Engineer: The target is a hemerythrin-like metal-binding domain-containing protein from Desulfobacter.

Target sequence: MTNIIEWDKKYSVDVPELDECQKQLMDMFNTLIEMKTSKADAKDVANLITEINEFSKIFFSKEEKLLGSKGYPDLDIHSKAHRRFIKKALGLRREIAEDVDNLAIEDIVELQNWLITHFESTDIMFIPFLRLHRYVDECENKK

Starting binder sequence: QKRKLSSVEADEFIVDALKQAMERGKISAEHAKRLYRALFPYVKGQELTEDELRALIDEMMRR

Analyst: All structures and binding effects here are computed estimates, untested by experiment.

Engineer: Suppose someone swaps in S7→M, K33→N and Y36→V on the binder. S7 touches target M125, K33 touches target H133 and V136, and Y36 lies against target P73, F129 and L132. Is that an upgrade?

Analyst: No, a large predicted downgrade. The model finds no convincing bound arrangement, and the three changes can't be separated here.

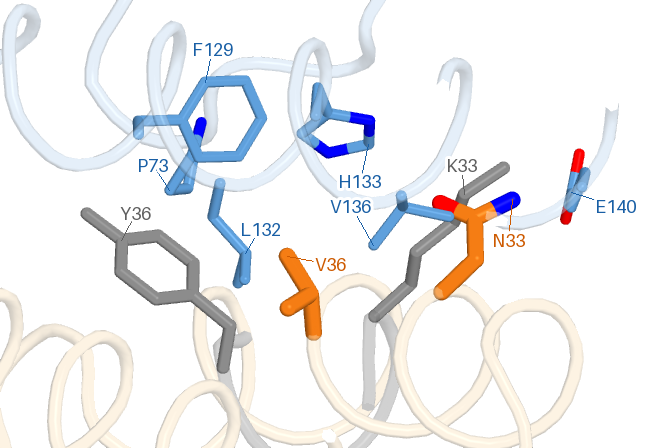
Binder changes Y36→V and K33→N near target P73, F129, L132, H133 and V136, with old side chains gray, new ones orange and target residues blue. In every panel, a dashed line is a polar contact in that particular model; only those that persist from model to model count as bonds in the text.

Engineer: How does binding shift with Y36→M alone, replacing the ring against target P73, F129 and L132?

Analyst: Predicted binding shifts far downward, with no reliable placement of the binder. Flexible methionine, though hydrophobic, probably can't replace a flat ring on this patch.

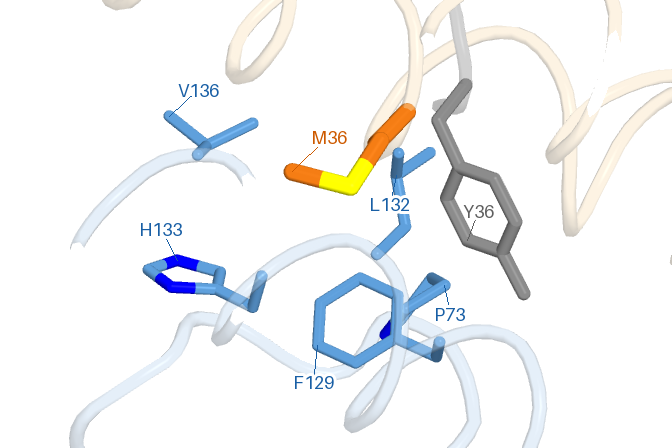
Binder Y36→M near target P73, F129 and L132.

Engineer: Predict the consequence of E23→M, E30→F and Y36→W. Besides Y36's contacts, E23 hydrogen-bonds to target Y135, and E30 sits near the like-charged target E140.

Analyst: Probably much weaker engagement, again without a trustworthy docked structure. Tryptophan may be too bulky, but its companions could also be responsible.

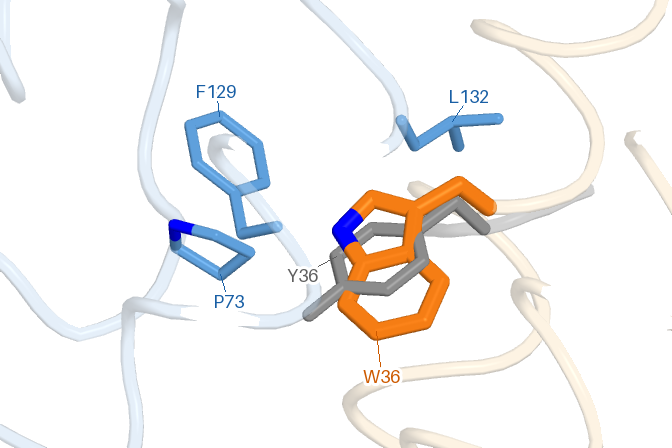
Binder Y36→W near target P73, F129 and L132.

Engineer: Should I worry about D11→F, E23→K and V43→Y? D11 touches target P128, E23 bonds to target Y135, and V43 grazes target M125.

Analyst: Yes, binding is predicted to worsen. F11 reaches M125 and P128, but K23 loses the hydrogen bond and Y43 finds no stable partner. Any of them could contribute.

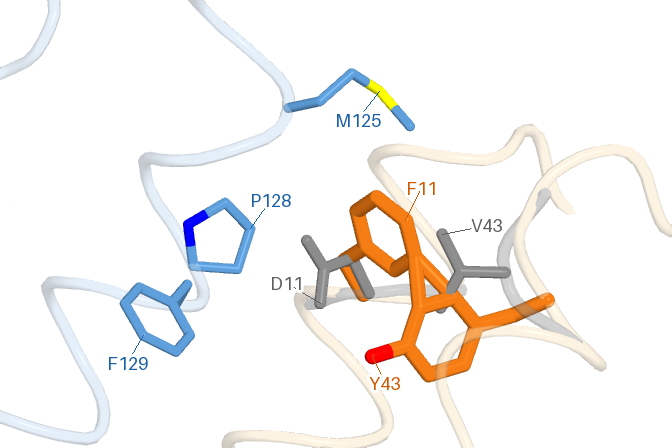
Binder D11→F and V43→Y near target M125, P128 and F129.

Engineer: Would Y36→V by itself, at the target's P73, F129 and L132 patch, be an upgrade?

Analyst: No, a large predicted downgrade, with no dependable bound structure. This change alone suffices to reproduce the first step's drop. Valine is probably too short to span the patch.

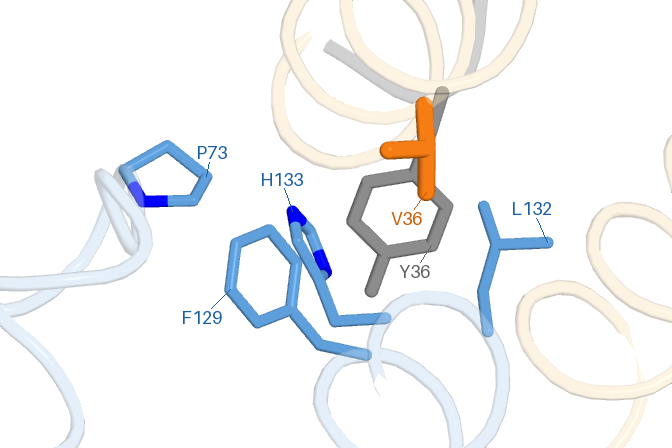
Binder Y36→V near target P73, F129, L132 and H133.

Engineer: Binder E12 rests on target P128. How does binding shift with E12→N?

Analyst: Sharply upward in the predictions. N12 keeps P128 and adds a hydrogen bond to target R131. The shorter, neutral amide may sit better beside proline while still reaching arginine. This becomes the parent sequence, on which further changes build.

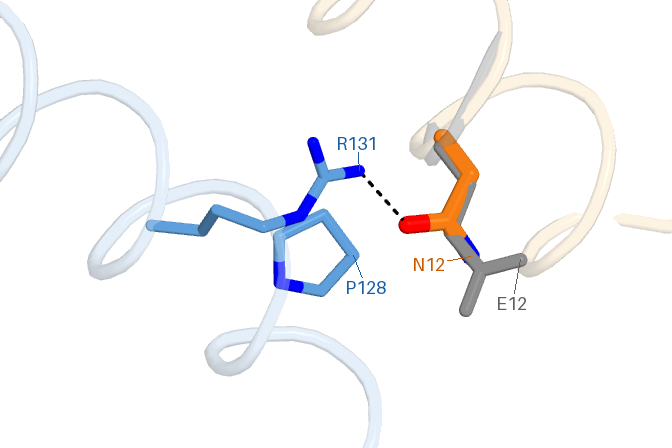
Binder E12→N near target P128 and R131.

Engineer: What do you predict for V8→I with M22→Y? V8 touches target I124, and M22 touches target Y135 and V136.

Analyst: Probably stronger engagement. I8 lies against target M125 and P128. Y22 keeps methionine's contacts, adds target C139 and E140, and hydrogen-bonds to E140. Binder K33 also gains a salt bridge with target D137. Broader coverage at both ends of the first helix may explain it, though neither change is isolated. Both join the parent sequence.

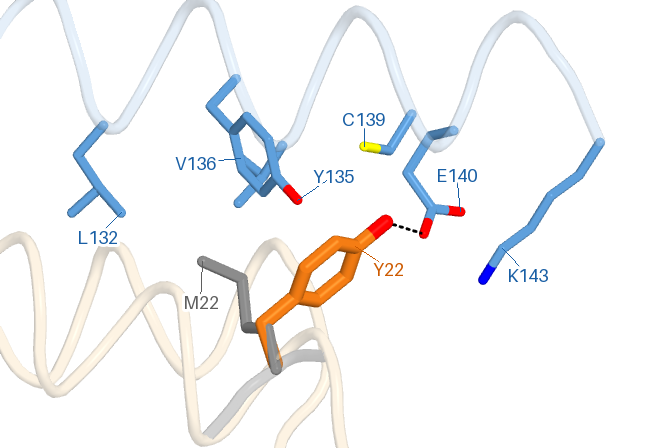
Binder M22→Y near target Y135, V136, C139 and E140.

Engineer: Might D16→V, E23→K and K33→R hurt? D16 forms a salt bridge with target R131, E23 bonds to target Y135, and K33 meets target H133 and D137.

Analyst: Yes, predicted binding worsens. R33 preserves lysine's contacts, but V16 loses the salt bridge and K23 only brushes Y135. Leaving R131 without its acidic partner is one plausible cost.

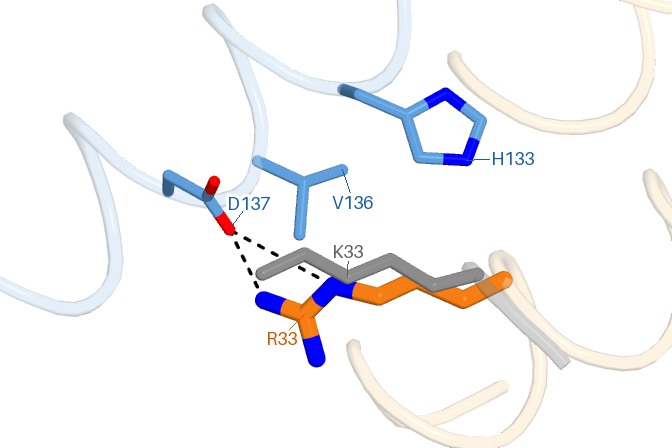
Binder K33→R near target H133, V136 and D137.

Engineer: Suppose we take F40→I and K44→N. F40 covers target P73 and D74, and K44 forms a salt bridge with D74. An upgrade?

Analyst: No, a predicted downgrade. I40 hardly reaches either residue, and N44 offers D74 a hydrogen bond instead. Branched isoleucine may cover this loop less well than a ring.

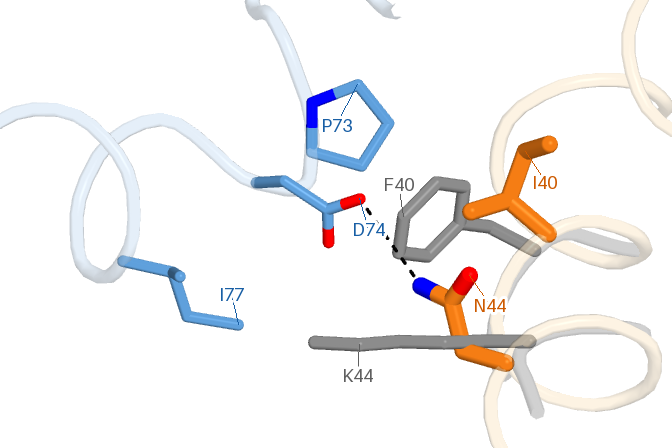
Binder F40→I and K44→N near target P73, D74 and I77.

Engineer: How does binding shift with A32→V, F40→L and K44→Y? A32 skims target L132, while F40 and K44 hold that same target loop.

Analyst: Far downward, by prediction. V32 presses on L132, L40 keeps only P73, and Y44 bonds to D74 and touches target M125. Binder A29 loses target V136, so crowding at 32 may add to the cost of losing the ring at 40.

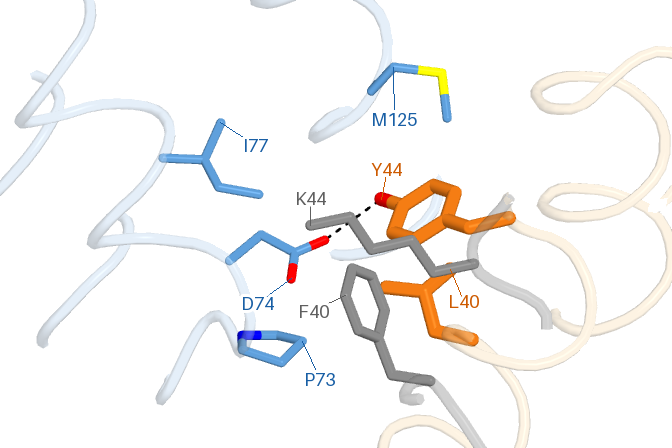
Binder K44→Y and F40→L near target P73, D74 and M125.

Engineer: Predict the effect of I8→W, N12→S and D16→E. I8 touches target M125 and P128, N12 touches P128, and both N12 and D16 bond to target R131.

Analyst: Probably much weaker engagement. W8 contacts target I124 and M125, S12 scarcely reaches P128, and E16 has no lasting partner. Both bonds to R131 disappear, suggesting that side-chain length matters even when charge is conserved.

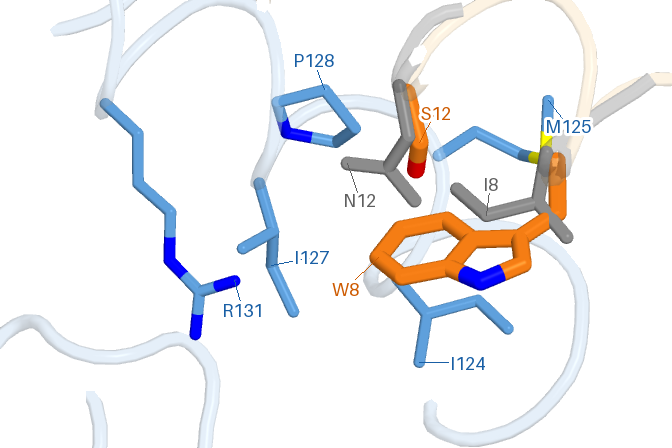
Binder I8→W and N12→S near target I124, M125, P128 and R131.

Engineer: Should K2→N with F40→H worry me? K2 has no regular target contact, and F40 covers target P73 and D74.

Analyst: No, predicted binding stays about level. N2 remains uninvolved, while H40 rests on P73 and hydrogen-bonds to D74. Another flat ring apparently serves. The parent sequence stays unchanged.

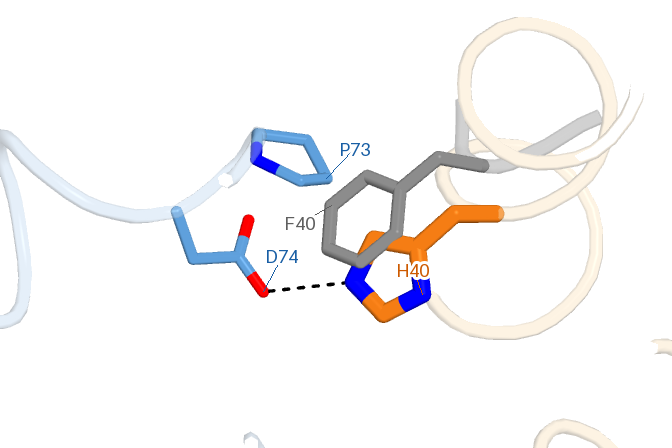
Binder F40→H near target P73 and D74.

Engineer: Would V15→L, E23→M and A32→I be an upgrade? V15 touches target P128, R131 and L132, E23 bonds to target Y135, and A32 skims L132.

Analyst: No, a large predicted downgrade. L15 trades R131 for target F129, M23 touches Y135 without bonding, and I32 makes only glancing contacts. Binder I8 and D11 lose P128, and N12 loses its R131 bond. Added bulk may be displacing the first helix.

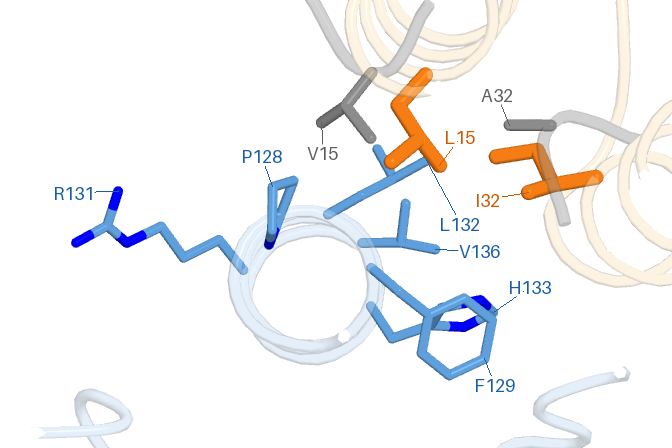
Binder V15→L and A32→I near target P128, F129, R131 and L132.

Engineer: How does binding shift with E23→F and K44→D, replacing the partners of target Y135 and D74?

Analyst: It hardly shifts in the predictions, so neither is kept. F23 only grazes Y135, and D44 makes no consistent contact. Both polar links look dispensable, so losing them probably doesn't explain the earlier drops by itself.

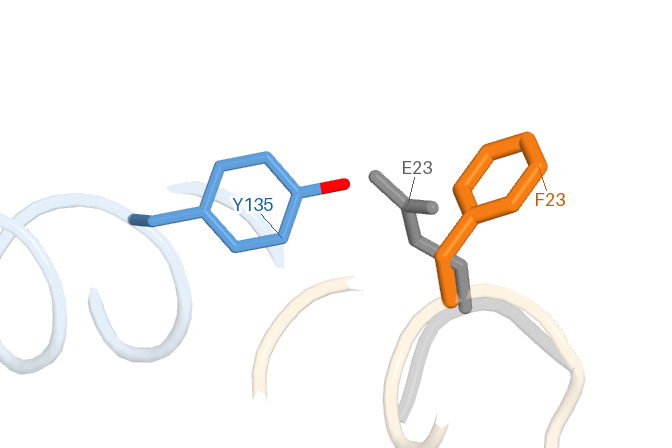
Binder E23→F near target Y135.

Engineer: What do you predict for F40→Y, at the ring covering target P73 and D74?

Analyst: Probably no real change in engagement, and the parent sequence keeps phenylalanine. Y40 retains both contacts and hydrogen-bonds to target Y72 and D74. Those bonds may merely replace ones to water.

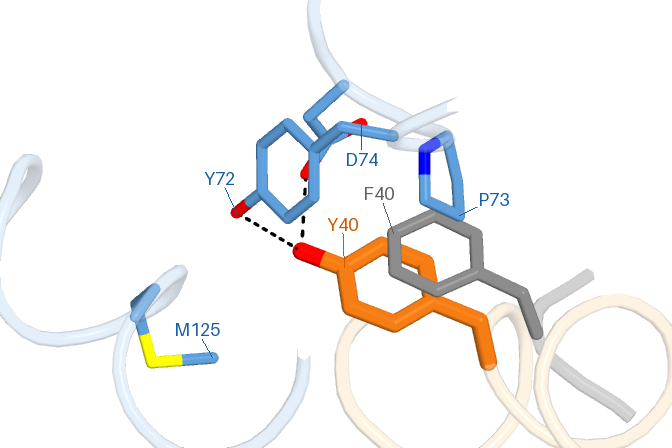
Binder F40→Y near target Y72, P73 and D74.

Engineer: Could L18→M and A32→Y wreck binding? L18 rests on target L132, which A32 just brushes.

Analyst: Yes, it is predicted to worsen greatly. M18 keeps L132, and Y32 meets target L132, H133 and V136. But binder A29 loses V136, and binder K33 loses its bridge to target D137. Every enlargement of A32 accompanies a steep drop, suggesting limited room, though none is isolated.

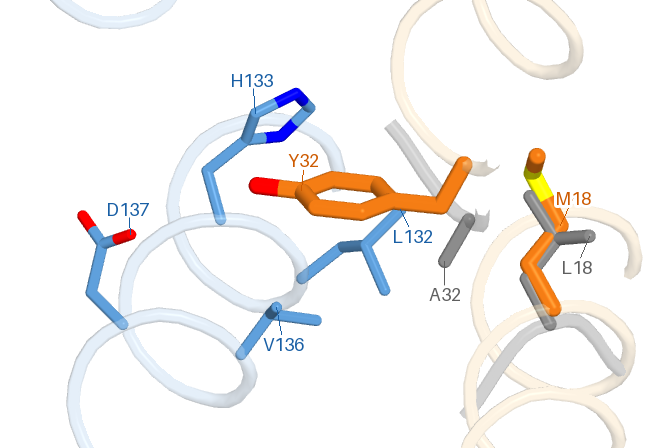
Binder A32→Y and L18→M near target L132, H133, V136 and D137.

Engineer: Suppose we swap in D11→A, V15→A and K19→I. D11 touches target P128, V15 touches target P128, R131 and L132, and K19 lies on target Y135 near the like-charged R131. An upgrade?

Analyst: Yes, a predicted upgrade, and all three are kept. Both alanines touch P128, while I19 contacts L132 and Y135 without the charge repulsion. Binder I8 gains target I124, and binder Y36 trades target P73 for P128. Smaller side chains may let the helices settle closer, but the credit belongs to the group.

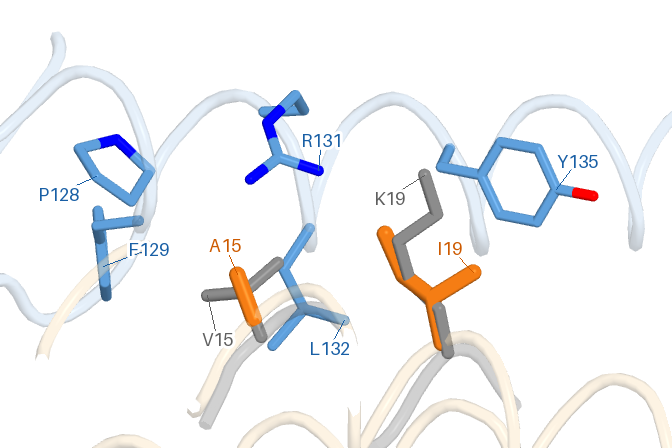
Binder V15→A and K19→I near target P128, R131, L132 and Y135.

Engineer: Which design comes out best overall?

Analyst: The one carrying V8→I, D11→A, E12→N, V15→A, K19→I and M22→Y, predicted to bind far better than the start.

Final binder sequence: QKRKLSSIEAANFIADALIQAYERGKISAEHAKRLYRALFPYVKGQELTEDELRALIDEMMRR

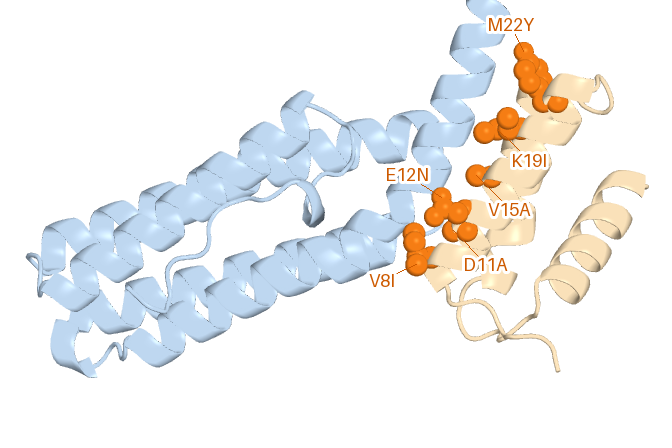
The final complex, with the target pale blue, the binder pale orange and side chains differing from the start as orange spheres.

Engineer: What does this target want from a binder?

Analyst: The predictions favor hydrophobic coverage of the target helix from I124 to V136, supported by well-placed polar partners. On the binder, that means tyrosine at 36 against target F129 and L132, and a flat ring at 40 against target P73 and D74. Asparagine at 12 gives the clearest single gain, and joins aspartate at 16 in holding target R131.

With evidence only from combined changes, they also favor isoleucine at binder positions 8 and 19, alanine at 11 and 15, and tyrosine at 22 reaching target E140. A basic residue at 33 complements target D137, while 23 and 44 look more tolerant.

They argue against replacing binder Y36 and, less conclusively, against adding bulk at 15 or 32, using an aliphatic side chain at 40, or removing the partners of target R131.